Substitutions in a minibinder against a bacterial metallo-beta-lactamase domain-containing protein

Target sequence: MEIKITILVDNRASEGLLSEHGFSLWIETEKERILFDTGMGDALLHNADRLGIDLGLTDILVLSHGHCDHTNGVFEVLKNSQKTVVYCHPGIMRPRYVVRDGSARPIRMPQKSMAAIDGLPSHNIHWVSKSVLINEKTGVACPIQRETAYEDTGGPFFLDPQGMRKDNIDDDLALWIKTKKGIAVFVGCCHSGLINTLNQISRLNKGSKILSVMGGFHLLNADKLRLDKTISALQSFAPVLLFPCHCTGNTATQMLKEAFGDQIIPGYAGARYEF

Starting binder: MIRIFLSKLYRNERVAEALDRFIDKYKKRRVYDFDEFEELIEIIMEGTGLSREEVKEALREYLEAMGLEGVEELFKR

A model of the two together, with the target as the first chain:
């Protein structure tokens, strides 16, 4: 089976496209067109137009977690399509904050996006509270079991602006697609941990080879211990193509390149891949 | 539609905090405090203007979807 992937939104972009702090993938399989996250909205619409991608043709919208840089474009996607089916964890709507040095910044899914989801016919929304198959070759892993001692959410995430209640981001999920060459894995920010995510998807697919992982690995704030342990654990999945995007971080990307060489292919808006 | 109630619940900060605290507490516990559940219902009614019946309908499926077990015990009375 052939999968075509276009990175629609990333923190980096090719000439003629907009970059932003956000993430979105356009994925075409022989069965359907899947939009994975929506960025902040503006880059999504601009870049899709420039790349000749009609968001109105979206069959499935998958939302990786309830941060605004992944969900702010939901209204724009849904207003132009009556057929789109949404997969997300119901906790995606929780108010949430980054709290740093006594200052709080709201990062929740915006109200316009929440209202758009609430307006869907019931058959067009799948609340994913357990891992589910979209079809025989495509699934969503959620919740992701948090088994490693060295992985955390990767940031100062809280459910309140005072920073009193830690946000575990239990709505974090990953998309996987089985191909003849192995399992293609797609992540928003891996707030459950990159290795936790890969271990879960491997178990869901009876240990089948992981072909690729594309998205944000949220390693920009990781200390050396976490980075070293992540790289060590990734050896058991090699050979594997890694497409670090969005929240992965330059230091982490460089360390991955030093360890895995040409298997590390940093993503940017406008990049297109086929598997 | 239950989806409409979810946006109303999380639009109000006091309601959202009360709901999240209840969920987080009872993800770890198997025995519910019915007085705490009644208090949650009253907070949601006050913050959203929804009726008791509307609040209970929205909560029935949502609490289970968020990972709470034995949720039906809360609605038997």
């Amino acid at each position: 089976m052939e999968i075509k992937i276009t990175i629609l939104v990333d923190n980096r972009a090719s000439e003629g496209l907009l970059s932003e702090h956000g993430f979105s993938l356009w994925i075409e399989t022989e069965k359907e067109r899947i939009l994975f996250d929506t960025g902040m909205g503006d880059a999504l619409l601009h870049n899709a137009d420039r790349l000749g991608i009609d968001l109105g043709l979206t069959d499935i919208l998958v939302l990786s977690h309830g941060h605004c840089d992944h969900t702010n474009g939901v209204f724009e996607v849904l207003k132009n399509s009556q057929k789109t089916v949404v997969y997300c964890h119901p906790g995606i709507m929780r108010p949430r904050y980054v709290v740093r040095d006594g200052s709080a910044r709201p990062i929740r899914m915006p109200q316009k996006s929440m209202a758009a989801i609430d307006g869907l016919p019931s058959h067009n929304i799948h609340w994913v509270s357990k891992s589910v198959l979209i079809n025989e070759k495509t699934g969503v892993a959620c919740p992701i079991q948090r088994e490693t001692a060295y992985e955390d959410t990767g940031g100062p995430f809280f459910l309140d602006p005072q920073g009193m209640r830690k946000d575990n981001i239990d709505d974090d999920l990953a998309l996987w697609i089985k191909t003849k060459k192995g399992i293609a894995v797609f992540v928003g920010c891996c707030h459950s941990g990159l290795i936790n995510t890969l271990n879960q998807i491997s178990r869901l697919n009876k240990g089948s080879k992981i072909l690729s992982v594309m998205g944000g690995f949220h390693l920009l704030n990781a200390d050396k211990l976490r980075l070293d342990k992540t790289i060590s654990a990734l050896q058991s999945f090699a050979p594997v193509l890694l497409f670090p995007c969005h929240c992965t971080g330059n230091t982490a990307t460089q360390m991955l390149k030093e360890a895995f060489g040409d298997q590390i292919i940093p993503g940017y808006a406008g990049a297109r891949y086929e598997f | 539609m239950i989806r409409i109630f979810l946006s109303k619940l999380y639009r109000n900060e006091r309601v959202a905090e009360a709901l999240d605290r209840f969920i987080d507490k009872y993800k770890k516990r198997r025995v519910y405090d019915f007085d705490e559940f009644e208090e949650l219902i009253e907070i949601i009614m006050e913050g959203t203007g929804l009726s008791r019946e509307e609040v209970k309908e929205a909560l029935r499926e949502y609490l289970e979807a968020m990972g709470l077990e034995g949720v039906e015990e809360l609605f038997k009375r």

All structures and binding outcomes described here are computational predictions, not measurements.

1. The first design combines p.Tyr10Arg and p.Asp24Asn, which are expected to hurt binding. In the starting binder, Tyr10 on helix 1 lies against target Met93, Arg94 and Pro95, and its backbone hydrogen-bonds to target Arg108. Asp24 on helix 2 forms a salt bridge with target Arg94. The variant cannot be placed reliably, but adding positive charge and removing negative charge near these arginines is plausibly unfavorable.

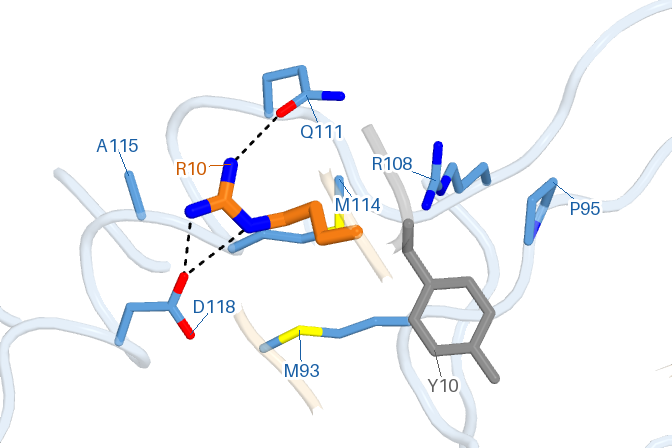
Position 10 in p.Tyr10Arg is shown with target Met93, Pro95 and Arg108, with the old side chain gray, the new one orange and target residues blue. These views use one predicted model apiece and draw its polar contacts as dashes; the discussion ignores those that don't recur across predictions.

2. Together, p.Ile4Arg, p.Tyr10Arg and p.Asp20Gly are expected to hurt greatly. Ile4, in the binder's opening loop, only grazes target Asp118, whereas Asp20 on helix 2 pairs with target Arg94. Glycine cannot keep that salt bridge and may weaken the helix, while the ring at position 10 is again lost. No dependable complex emerges to separate these effects.

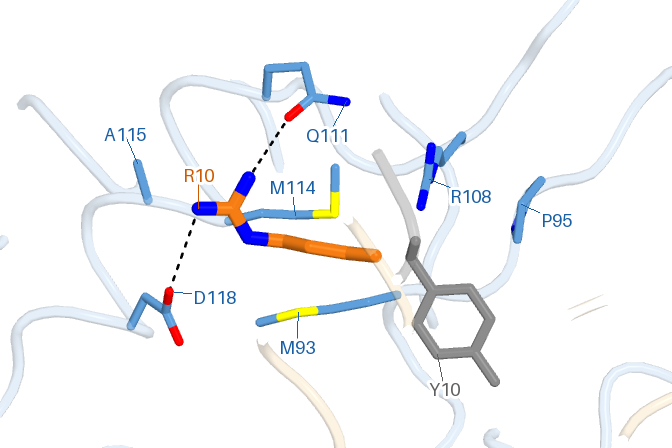
The p.Tyr10Arg site is shown with target Met93, Pro95, Arg108 and Met114.

3. With p.Tyr10Leu, p.Glu13Met and p.Tyr62Leu, the changes are expected to hurt. Originally, Glu13 on helix 2 just reaches target Tyr97, and Tyr62 on helix 4 rests on target Pro90. The new binding mode is uncertain, although leucines may cover the target's prolines less well than flat rings do.

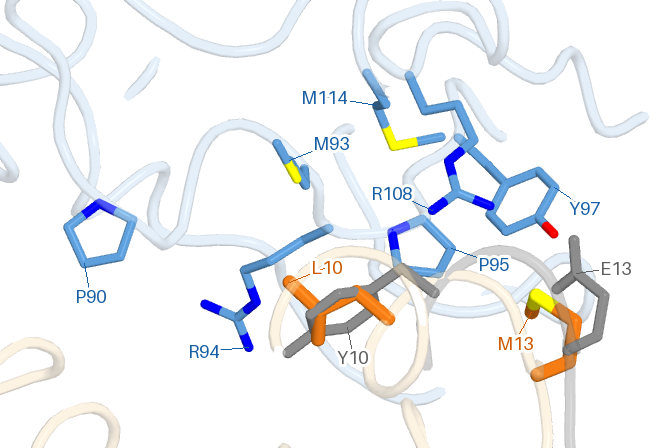
The p.Tyr10Leu and p.Glu13Met sites are shown with target Met93, Arg94, Pro95 and Tyr97.

4. The pair p.Glu13Trp and p.Glu42Arg is expected to help greatly, and this design becomes the running best. Trp13 lays its broad ring against target Pro95, Asp160 and Pro161, loop residues that the glutamate left unused. Position 42, on helix 3, has no lasting target contact in either form. Binder Glu17 and Asp20 now engage target Arg165, while Asp24 and Lys27 lose their salt bridges to target Arg94 and Asp170, respectively.

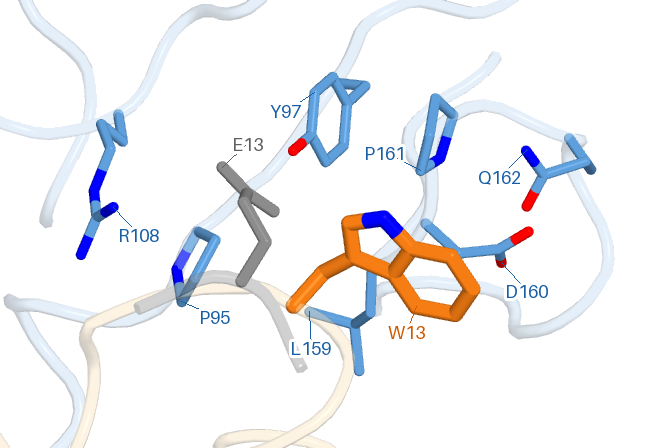
The p.Glu13Trp site is shown with target Pro95, Tyr97, Asp160 and Pro161.

5. Applied to the running best, p.Ile2Leu, p.Leu6Ile and p.Trp13Glu are expected to hurt. Leu2 reaches target Trp127, and Ile6 on helix 1 adds target Pro90 and Met93 to its existing Trp127 contact. Glu13, however, holds no steady contact, and the gains apparently fail to offset the missing tryptophan.

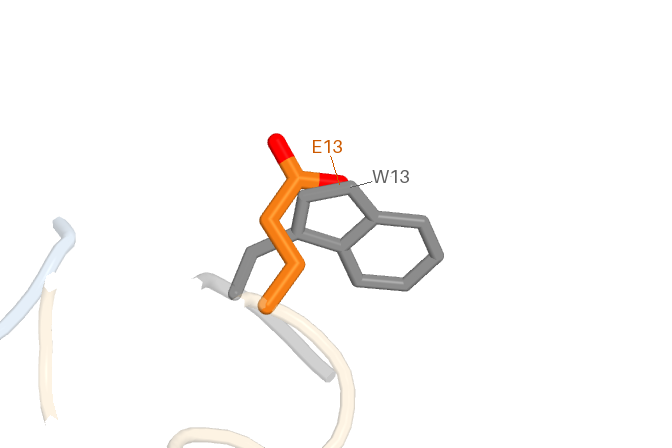
The p.Trp13Glu site is shown with the old binder overlaid on the new pose, with no target residue near enough to draw.

6. The set p.Arg3Tyr, p.Glu17Lys and p.Ala65Val is expected to hurt badly. In the running best, Arg3 in the opening loop contacts target Asp118, Ser122, Ile125 and the Pro121 backbone. Ala65 on helix 4 fits against target Pro90 and Trp127. Valine might crowd that site, and Lys17 might repel target Arg165, but the variant has no reliable placement to confirm either idea.

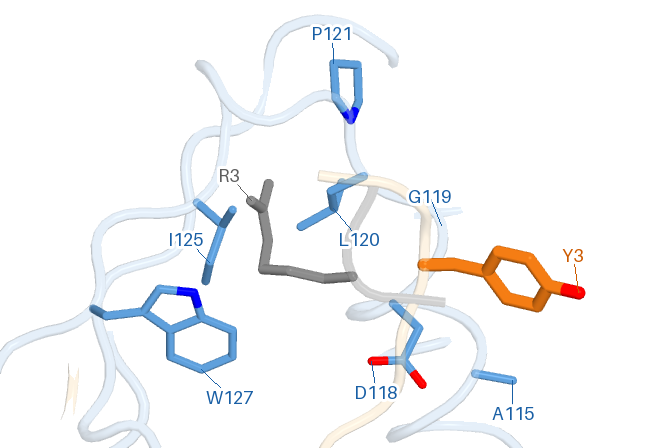
The p.Arg3Tyr variant is overlaid on the earlier pose, near target Asp118, Pro121, Ile125 and Trp127.

7. When p.Arg3Leu accompanies p.Ile4Phe, the pair is expected to hurt severely. Leucine cannot reproduce the hydrogen bond from Arg3 to the target Pro121 backbone, and phenylalanine adds bulk near target Asp118. The complex is too uncertain to show which matters.

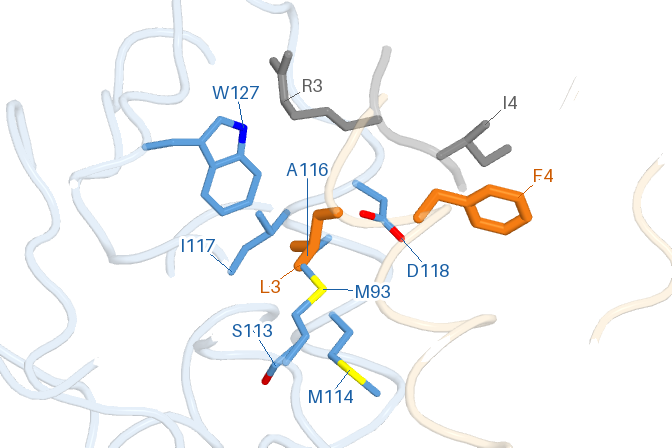
The p.Arg3Leu and p.Ile4Phe variant is overlaid on the earlier pose, near target Met114, Asp118 and Trp127.

8. Substitutions p.Arg3Lys, p.Ile4Leu and p.Ser7Glu are expected to hurt greatly. Ser7 on helix 1 touches target Met114 and hydrogen-bonds to target Asp118 through both side chain and backbone. No trustworthy pose results. The first two changes are conservative, so repulsion between Glu7 and target Asp118 is a plausible, unproven cause.

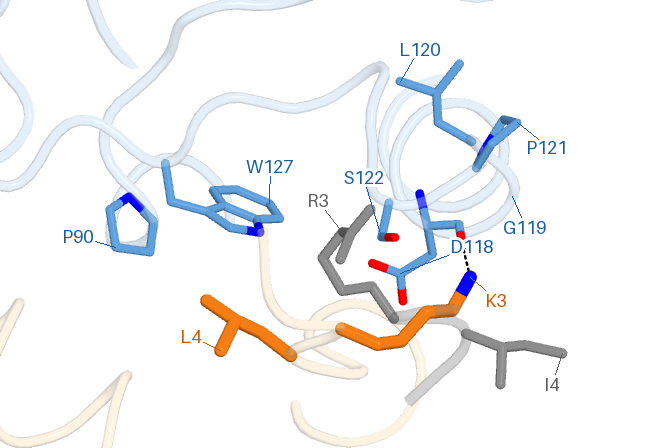
The p.Arg3Lys and p.Ile4Leu sites are shown with target Asp118, Pro121, Ser122 and Trp127.

9. On its own, p.Trp13Glu is expected to hurt greatly. Glu13 hydrogen-bonds to target Tyr97 but gives up the packing on target Pro95, Asp160 and Pro161, and binder Glu17 and Asp20 release target Arg165. Because Arg42 remains, this reversal points to the tryptophan as the main source of the gain in design 4.

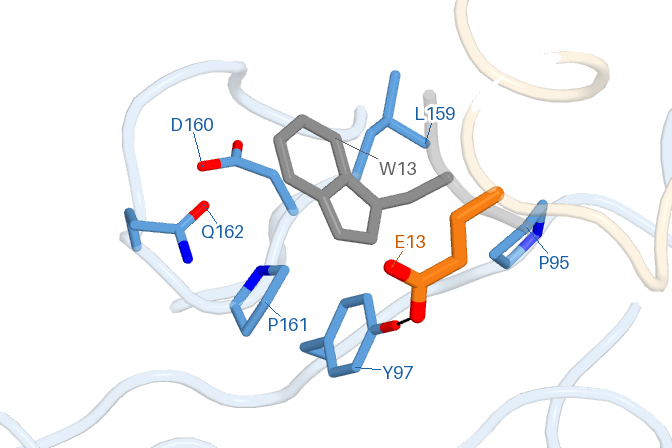
The p.Trp13Glu site is shown with target Pro95, Tyr97, Asp160 and Pro161.

10. Combining p.Ser7Ala, p.Arg11Met and p.Asp20Glu is expected to hurt. Ala7 keeps the backbone hydrogen bond to target Asp118 but loses the side-chain one. Met11 on helix 1 meets target Gln111 and Met114, where arginine only brushed target Arg108, and Glu20 preserves the salt bridges to target Arg94 and Arg165. The missing hydroxyl may contribute, as may binder Trp13 slipping off target Pro95.

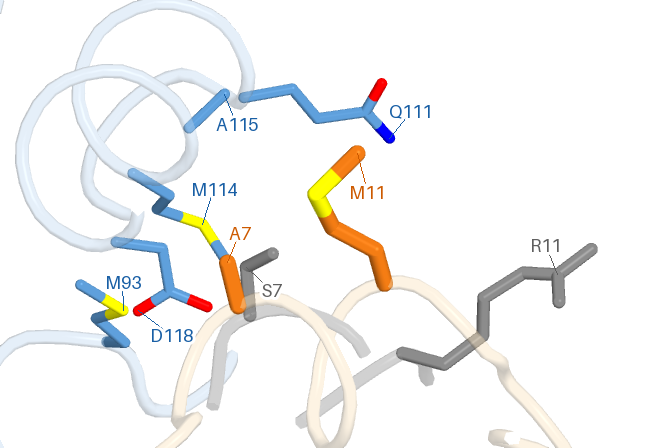
The p.Ser7Ala and p.Arg11Met sites are shown with target Gln111, Met114 and Asp118.

11. Introducing p.Tyr10Glu with p.Tyr62Phe is expected to hurt markedly, and the binder's position becomes uncertain. Tyr62 makes only marginal contact with target Pro90 in the running best. The likelier cause is therefore the exchange of a ring for a carboxylate against target Met93 and Pro95.

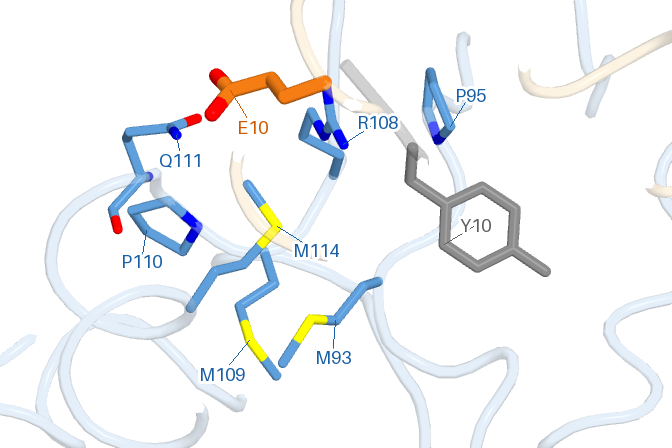
The p.Tyr10Glu variant is overlaid on the earlier pose, near target Met93, Pro95 and Arg108.

12. Substitutions p.Arg11Ile and p.Glu17Leu are expected to hurt. Position 11 stays at the fringe of target Arg108. Leu17 still lies against target Arg165 but lacks a complementary charge, which may matter. Binder Arg3 also loses its contacts with target Pro121 and Ile125.

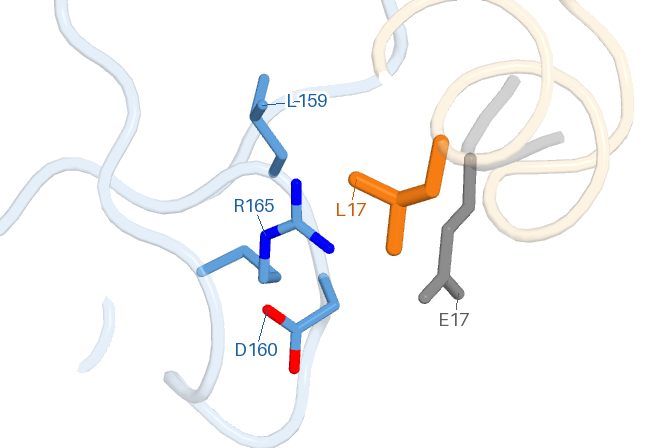
The p.Glu17Leu site is shown with target Leu159, Asp160 and Arg165.

13. The single substitution p.Tyr10Phe is expected to help and joins the running best. Phe10 retains the packing on target Met93, Arg94 and Pro95 and the backbone hydrogen bond to target Arg108. The unchanged contacts do not explain the gain, though shedding a hydroxyl may make the ring easier to bury.

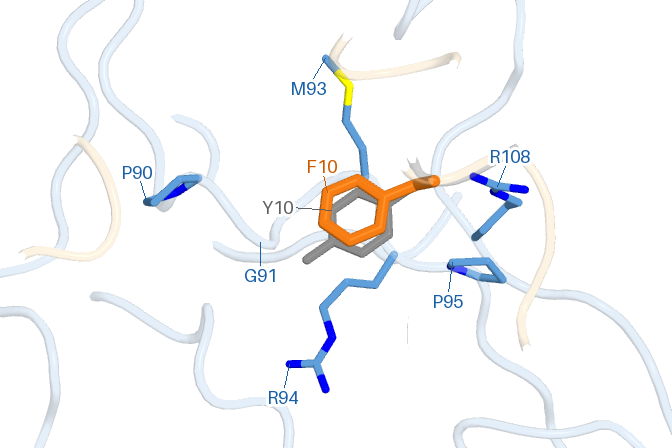
The p.Tyr10Phe site is shown with target Met93, Arg94, Pro95 and Arg108.

14. Taken alone, p.Leu6Ile is expected to make little difference, and Leu6 is kept. Both isomers pack against target Trp127, suggesting that either hydrophobic shape suits the site.

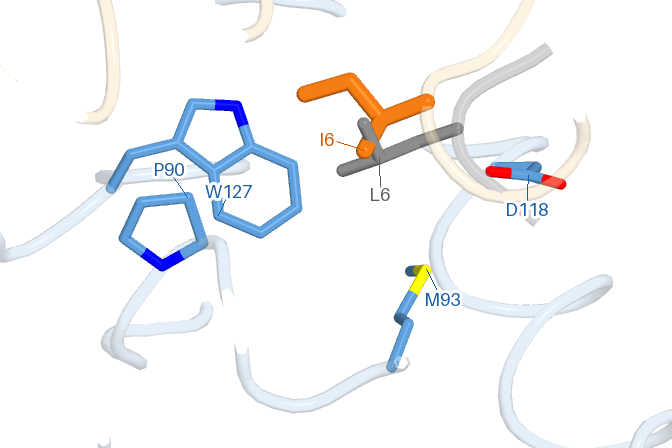
The p.Leu6Ile site is shown with target Pro90, Met93, Asp118 and Trp127.

15. Together, p.Arg3His, p.Phe10Glu and p.Asp20Asn are expected to hurt greatly. The binder shifts, with His3 hydrogen-bonding to target Asp118 and Glu10 forming a salt bridge with target Arg108. These bonds apparently cannot replace what is lost: position 10 leaves target Met93, Arg94 and Pro95, Leu6 leaves target Trp127, and neutral Asn20 has no salt bridge to target Arg94 or Arg165.

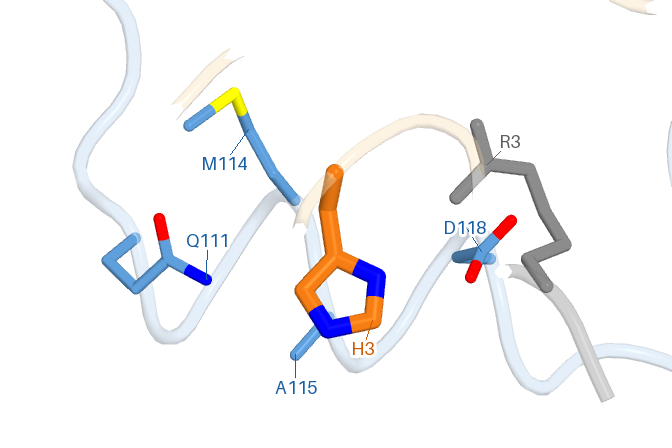
The p.Arg3His site is shown with target Met114, Ala115 and Asp118, with the old binder overlaid on the new pose.

16. The combination of p.Ile4Val, p.Phe5Arg and p.Glu61Tyr is expected to help, and all three enter the running best. Tyr61 on helix 4 keeps the glutamate's hydrogen bond to target Trp127 and adds ring packing. In the opening loop, Arg5 reaches the acidic target Asp118, which Phe5 did not, while Val4 has no lasting contact and Arg3 loses some. Either Tyr61 or Arg5 could account for the gain.

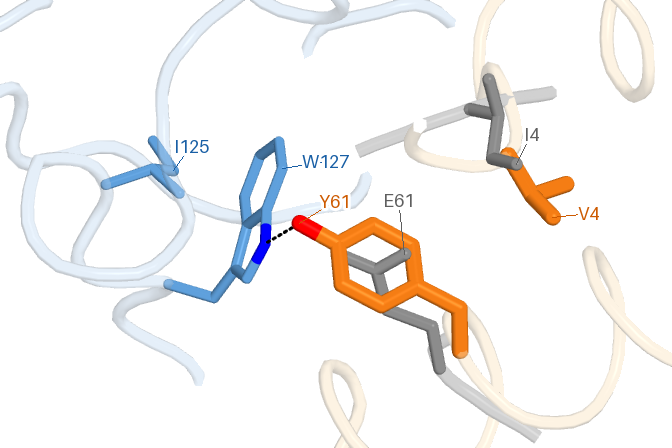
The p.Glu61Tyr and p.Ile4Val sites are shown with target Ile125 and Trp127.

17. With p.Leu6Ile, p.Arg11Ala and p.Ile43Val, essentially no change is expected, so the running best stands. Ile6 matches the leucine's contacts with target Met93, Asp118 and Trp127. Position 11 remains peripheral, and position 43 on helix 3 makes no steady target contact.

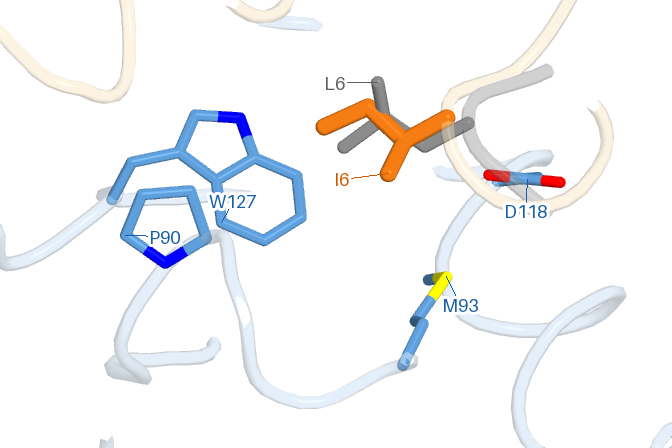
The p.Leu6Ile site is shown with target Met93, Asp118 and Trp127.

Design 16 is the best overall, with a confidently modelled interface and far better predicted binding than the starting binder. It carries p.Ile4Val, p.Phe5Arg, p.Tyr10Phe, p.Glu13Trp, p.Glu42Arg and p.Glu61Tyr.

Final binder: MIRVRLSKLFRNWRVAEALDRFIDKYKKRRVYDFDEFEELIRIIMEGTGLSREEVKEALRYYLEAMGLEGVEELFKR

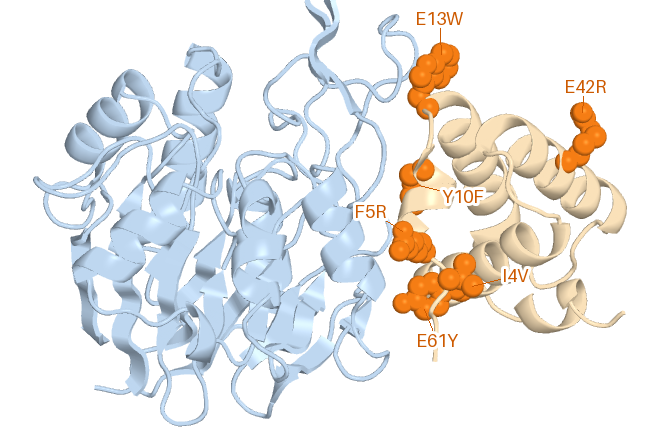
The final complex is shown with the target pale blue, the binder pale orange and the side chains that differ from the start as orange spheres.

The predictions most clearly favor aromatic residues on the target's proline-rich loops: phenylalanine at binder position 10, over target Met93, Arg94 and Pro95, and tryptophan at 13, over target Pro95, Tyr97, Asp160 and Pro161. Leucine or isoleucine at 6 suits target Trp127. Evidence from combined substitutions also favors acidic residues at 17 and 20 near target Arg165 and Arg94, Ser7 and Arg5 at target Asp118, and Tyr61 against target Trp127. Binder Tyr62, Ala65 and Met66 complete the interface around target Pro90.

The predictions disfavor glutamate at 13 and, less conclusively, charged or aliphatic residues at 10, an acid at 7, and loss of negative charge at 17 or 20. Every design replacing Arg3 also fares much worse, although each carries other changes and Arg3 is not among the final interface's main contacts.